# Side-chain swaps in a nanobody against a protein-tyrosine-phosphatase

The target was a protein-tyrosine-phosphatase from Chloroflexota.

Target sequence: MAQRPIRVLFVCTGNICRSPMAEAILRHKVAQLGLDGVIEVDSAGTDSWHVGERPHRGTIRELQRRGVPVPDHRARALTADDLRTFDYILTMDLDNLNAVRSLVRRTGANIEPRPILEFLDDPNAPMEVPDPYYERNFDEVYDLLDKAIDGFLETLIRTHRLTPRRS

Starting nanobody, numbered sequentially along the chain: QVKLQESGGGLVQPGESLTLSCAVSVRLSDFHSMGWYRQAPGKQREMVASIFSGGRANYLDSVKGRFTVSRDNTKNTVKLQMNSLKPEDTAIYYCNANTLEPGGGVGYWGQGTQVTVSS

The two are predicted to dock like this:
Amino acid sequence: MAQRPIRVLFVCTGNICRSPMAEAILRHKVAQLGLDGVIEVDSAGTDSWHVGERPHRGTIRELQRRGVPVPDHRARALTADDLRTFDYILTMDLDNLNAVRSLVRRTGANIEPRPILEFLDDPNAPMEVPDPYYERNFDEVYDLLDKAIDGFLETLIRTHRLTPRRS
Amino acid sequence: QVKLQESGGGLVQPGESLTLSCAVSVRLSDFHSMGWYRQAPGKQREMVASIFSGGRANYLDSVKGRFTVSRDNTKNTVKLQMNSLKPEDTAIYYCNANTLEPGGGVGYWGQGTQVTVSS
Repeated sequence: MAQRPIRVLFVCTGNICRSPMAEAILRHKVAQLGLDGVIEVDSAGTDSWHVGERPHRGTIRELQRRGVPVPDHRARALTADDLRTFDYILTMDLDNLNAVRSLVRRTGANIEPRPILEFLDDPNAPMEVPDPYYERNFDEVYDLLDKAIDGFLETLIRTHRLTPRRS
Repeated sequence: QVKLQESGGGLVQPGESLTLSCAVSVRLSDFHSMGWYRQAPGKQREMVASIFSGGRANYLDSVKGRFTVSRDNTKNTVKLQMNSLKPEDTAIYYCNANTLEPGGGVGYWGQGTQVTVSS
């Protein structure tokens, strides 16, 4: 039987800044390791205000500056189907975490969302990714996500006994 | 059914204050975020202030330090205190509340209240 891919969902509020950036970063690292098709990545929001919009200009600009492909993604809201479809749901801040947990309780889903910054190996690290929509700190947000996603990807490889290809 | 009703708009002079209030027909704890948007003549609707269930608030840069959003879970109301009003604050102000339902995110909107600051 064919193995199904490991599905990862990044969640922020509007799905235009932090979560599309995280989606792009992980997808890029996965491709560099030859794990595309083994790990699949998407993003969603807890709010519906920006549904249908492309990623924020600041997110696009920062990804381009870093040489990371901009995702062909339009903002969407998280659904109950996502809770059944994805193996990992990773949140940016406490408000995101609480919103997803509330949906989990209401639907009885069998998944526990986790903050992405839990995957930083640093007890002094911040617990939340700042929202650059308000703070305009896209470069700082990229650096935080890049480091945390390295730790998360290492965890995926170990947990699922994946075999990266060297590139 | 969820209903949001704004009140407190009106005509004021520059430098004066107004308090907008939004009465909500259900418990505020049913929403992960609430806030205020505004639309000035000839402009796109923009977020003015938001407040999450945990109390974190965000503000449009041009209103920081002048506007304060708050929520009262016992009265099912969300308020926007607007101080040091300027003519550029003239707009229709809309209350908004957001929840994450099994079918996706759902946003609720009031009908709006006019705020006019004379030039």

All structures and outcomes described here were computed, and none was tested in the laboratory.

1. The first candidate combined H32T in CDR1 with T99P in CDR3 and came out far behind the starting nanobody in the prediction. Binder H32 had hydrogen-bonded to the backbone of target T46 and rested against T46, D47 and A99, while binder T99 only grazed target R106. The candidate could not be placed reliably, so the lost histidine, a proline constraint on the loop, or both may have been responsible.

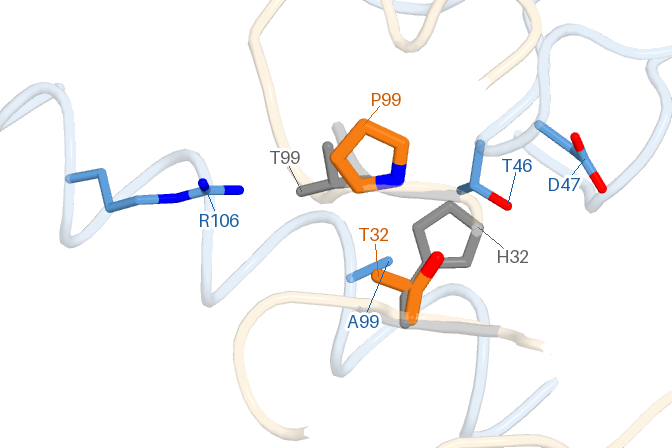
H32T and T99P overlaid on the earlier pose, with old side chains gray, new ones orange, and target T46, D47, A99 and R106 blue. Each close-up shows one of several predicted models, with close polar atoms joined by dashes; a bond that most other predictions lack is treated as absent in the text.

2. With G105A in CDR3, the nanobody was predicted to bind better. The glycine had only brushed target S48, A77 and L78, whereas alanine sat against target D47 and S48. Its methyl group probably filled a small gap beside this loop. The candidate became the parent sequence.

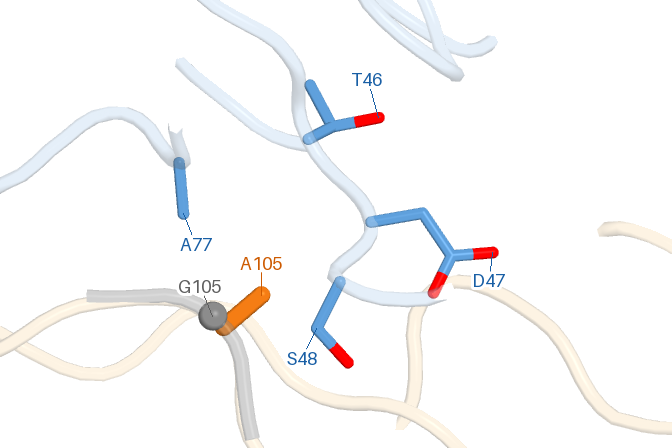
G105A beside target T46, D47, S48 and A77.

3. G104L in CDR3 came out behind the parent sequence in the prediction. The glycine had lightly touched target A77, L78 and T79, and leucine found no stable partner. Binder N98 gained hydrogen bonds to target S48, but binder P102 lost its backbone bond to target A80 and its contact with T107. The loop may need glycine's flexibility here.

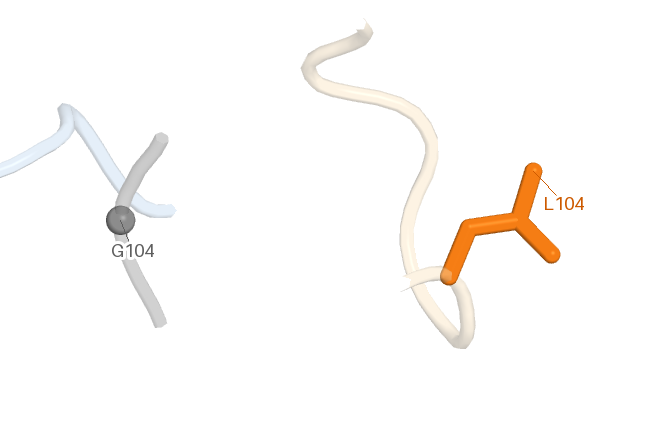
G104L, with the earlier binder overlaid on the new pose.

4. A candidate carrying R56S in CDR2 and P102K in CDR3 was predicted to bind far worse. Serine replaced the arginine's salt bridges to target D95 and E128 with a hydrogen bond to D95. Lysine kept the proline's backbone bond to target A80 and its contact with T107, but lost L103. Either loss, of charge pairing or of nonpolar packing, could have contributed.

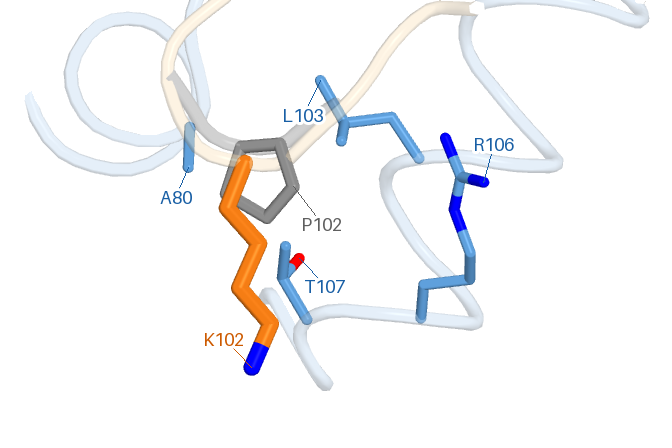
P102K beside target A80, L103, R106 and T107.

5. The CDR2 swaps G54S and Y59V together came out ahead in the prediction. Serine turned a glancing contact with target D95 into a hydrogen bond, while valine, like the tyrosine, hardly reached target Y134. Hydrogen bonds also appeared from binder H32, S50 and the M47 backbone to target T46, Y134 and Y133, respectively. A hydroxyl suits a neighbouring carboxylate, although neither swap was tested alone. Both joined G105A in the parent sequence.

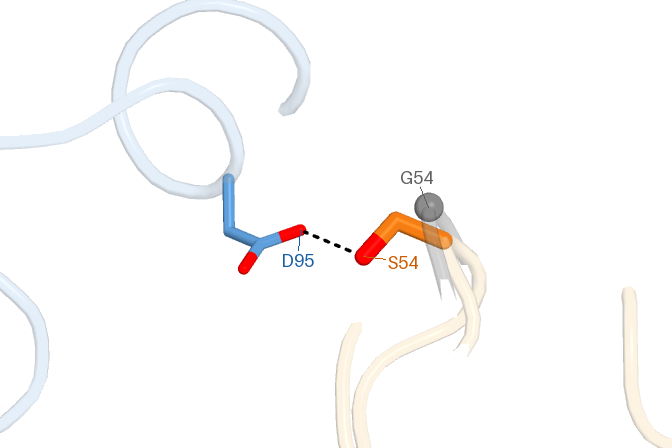
G54S beside target D95.

6. Pairing R56P with N96D in CDR3 left the candidate far behind in the prediction. Proline could not reproduce the salt bridges to target D95 and E128. Binder N96 had lain against target W49 and hydrogen-bonded to it, whereas aspartate held no lasting contact. Both sites were disrupted at once, so their costs could not be separated.

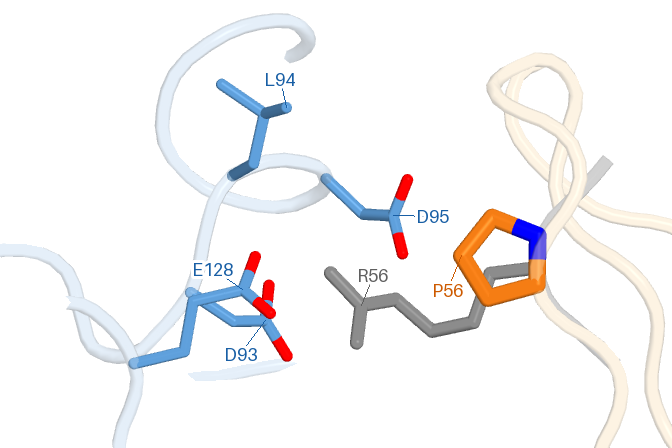
R56P beside target D93, L94, D95 and E128.

7. R56Y with G103N in CDR3 was predicted to bind far worse. Tyrosine, large but uncharged, only skimmed target D95 and E128, and position 103 stayed in marginal contact with target T79. Binder N98 also lost its bond to the backbone of target S48. The missing positive charge seemed the likeliest cause.

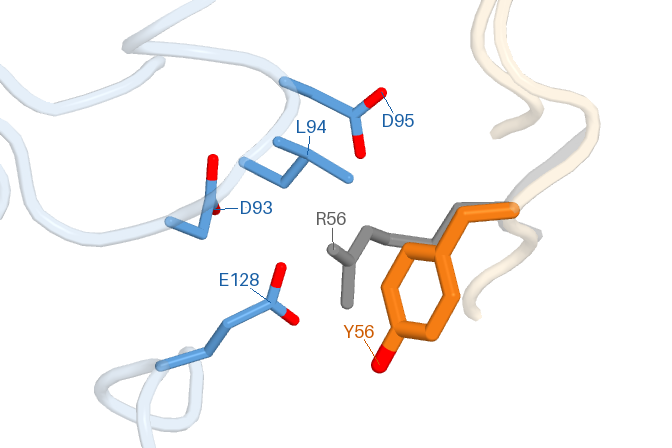
R56Y beside target D93, L94, D95 and E128.

8. The prediction put S54D with A105L far behind the parent sequence. The serine had bonded to target D95, and the alanine had fitted against target D47 and S48. No dependable binding geometry emerged, so repulsion between aspartates and crowding by leucine both remained conjectures.

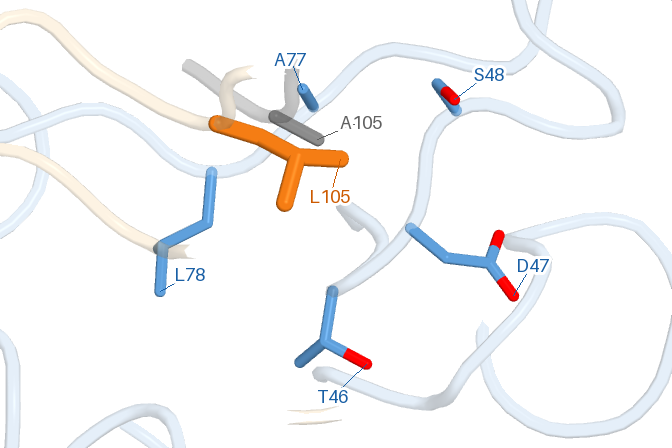
A105L with target T46, D47, S48, A77 and L78.

9. T99R came out about level in the prediction. Threonine had made no consistent contact, whereas arginine lay against target R106 despite their like charges. The nanobody shifted, gaining a hydrogen bond from its D30 to target S102 but losing those from its H32 and S33 to target T46 and D47. Gains and losses may have cancelled, and the swap was not kept.

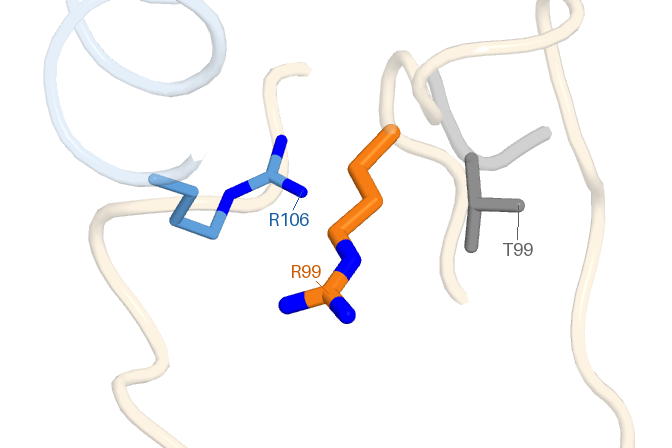
T99R beside target R106.

10. The single swap F52S in CDR2 was predicted to make binding far worse. The phenyl ring had covered target T13 and D95. Serine hydrogen-bonded to D95 instead, and its binder neighbours gained polar contacts, while bonds to target T46, D47 and Y133 were lost. The new polar contacts apparently could not replace the ring's packing.

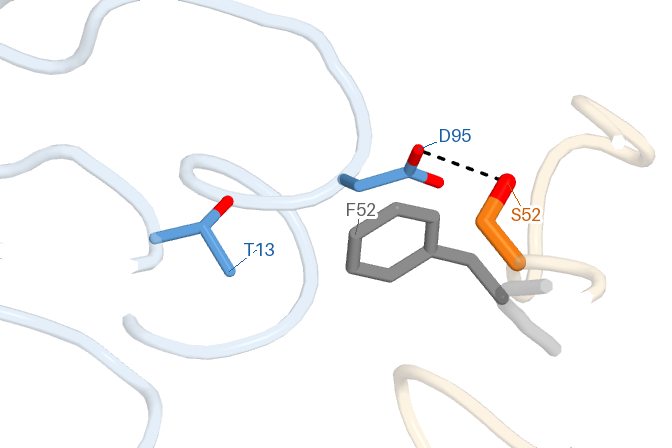
F52S beside target T13 and D95.

11. Together, E101L and P102I in CDR3 fell far behind in the prediction. Leucine gave up the glutamate's salt bridge to target R106. Isoleucine preserved the backbone bond to target A80 but, although hydrophobic, did not pack against target L103 as proline had. Charge and shape probably mattered more here than added hydrophobicity.

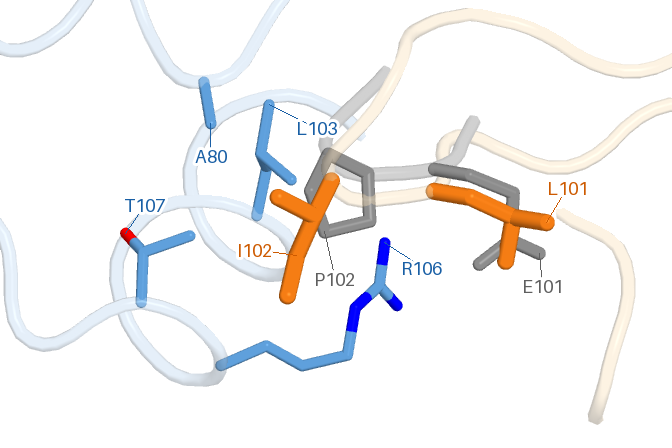
E101L and P102I beside target A80, L103, R106 and T107.

12. The L100K candidate was predicted to bind far worse. This CDR3 leucine had nestled among target T46, L78, A99 and L103, and lysine retained only the backbone hydrogen bond to target R106. Since the swap was made alone, it suggested that this largely nonpolar patch accommodates a charged side chain poorly.

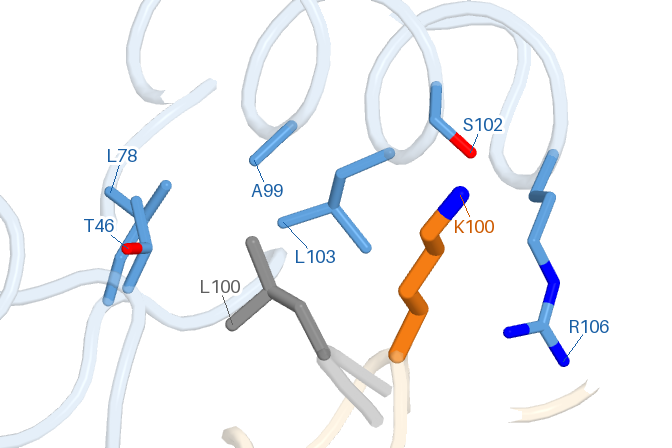
L100K among target T46, L78, A99, S102, L103 and R106.

13. G103D left predicted binding essentially unchanged and was not carried forward. Aspartate, like glycine, scarcely met target T79, and binder R56 lost its packing against target D95 with no evident net cost. Position 103 seemed peripheral enough to tolerate a charge.

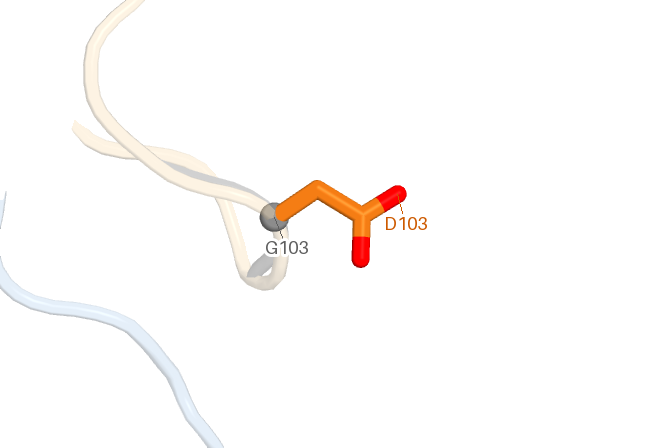
The G103D swap in the binder.

14. The reversion V59Y, combined with P102G, came out behind in the prediction. Position 59 still only grazed target Y134. Glycine kept the backbone bond to target A80 but lost the proline's packing against L103 and T107, and the salt bridge from binder E101 to target R106 disappeared. A looser loop was a plausible cause, although the reversion may have contributed.

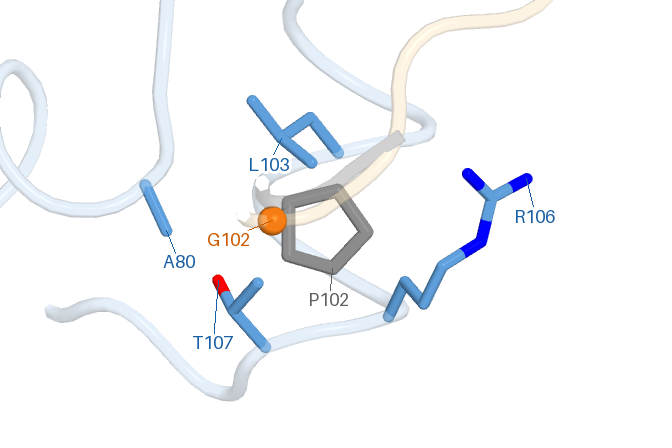
P102G beside target A80, L103, R106 and T107.

15. With G103Q, the candidate was predicted to bind about as well as the parent sequence, which was retained. Glutamine remained at the fringe of target T79, and binder L60 lost contact with target Y133. As with aspartate, a polar side chain here appeared to offer little.

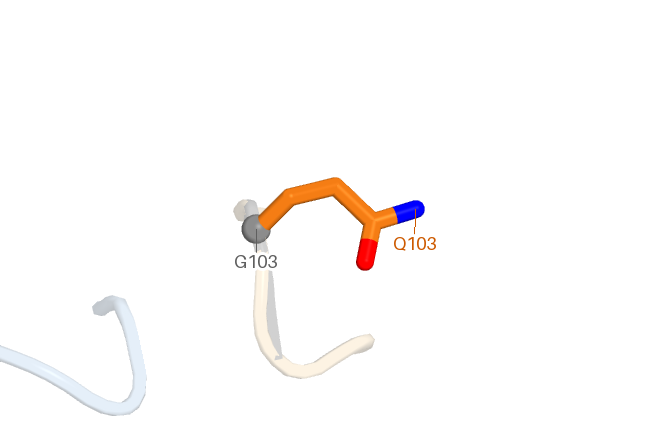
The G103Q swap in the binder.

16. S54N with E101N was predicted to bind far worse. Asparagine at 54 maintained the hydrogen bond to target D95, whereas asparagine at 101 lost the salt bridge to target R106. This pointed to the missing negative charge, consistent with candidate 11, although position 101 was never changed alone.

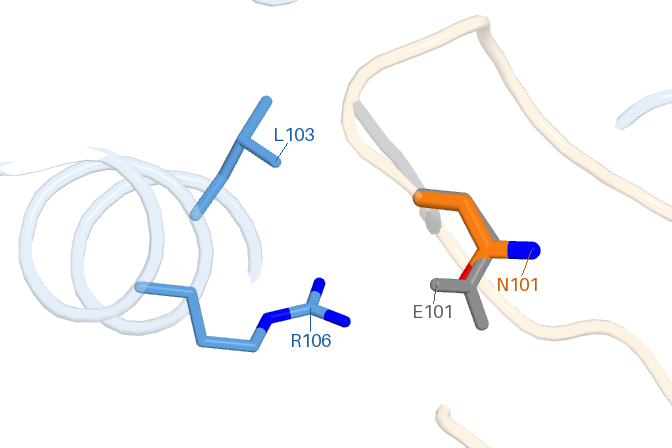
E101N beside target L103 and R106.

The best design overall was candidate 5, which carried G54S, Y59V and G105A. It was predicted to bind far better than the starting nanobody, and its interface was modelled with confidence.

Final sequence: QVKLQESGGGLVQPGESLTLSCAVSVRLSDFHSMGWYRQAPGKQREMVASIFSSGRANVLDSVKGRFTVSRDNTKNTVKLQMNSLKPEDTAIYYCNANTLEPGGAVGYWGQGTQVTVSS

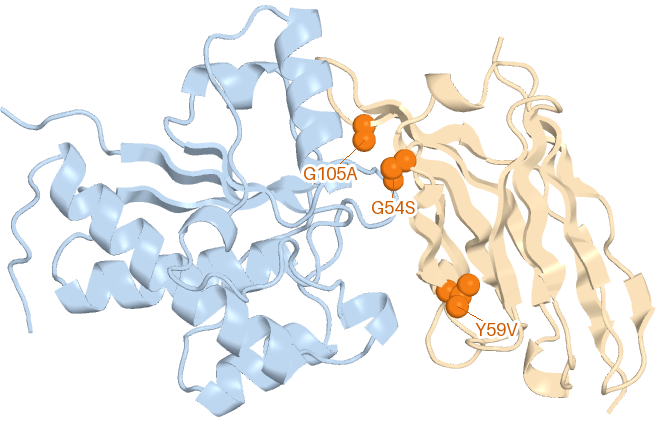
The final complex, with the target pale blue, the binder pale orange, and side chains that differ from the start as orange spheres.

Against this target, the predictions favored close packing supported by complementary charges. Single swaps gave the clearest support for an aromatic ring at binder 52 against target T13 and D95, leucine at 100 in the target's nonpolar patch, and a small alanine at 105 beside target D47 and S48. Paired swaps suggested a positive side chain at 56 for target D95 and E128, a negative one at 101 for target R106, proline at 102 against target L103, and a neutral hydrogen-bond donor at 54. Binder H32 and N96, facing target T46 and W49, also seemed worth preserving.

The predictions disfavored replacing F52 or L100 with polar residues, putting leucine at 104, and every combination that removed the charge at 56 or 101. Swaps at the edge of the interface, arginine at 99 and aspartate or glutamine at 103, were tolerated but brought no predicted gain.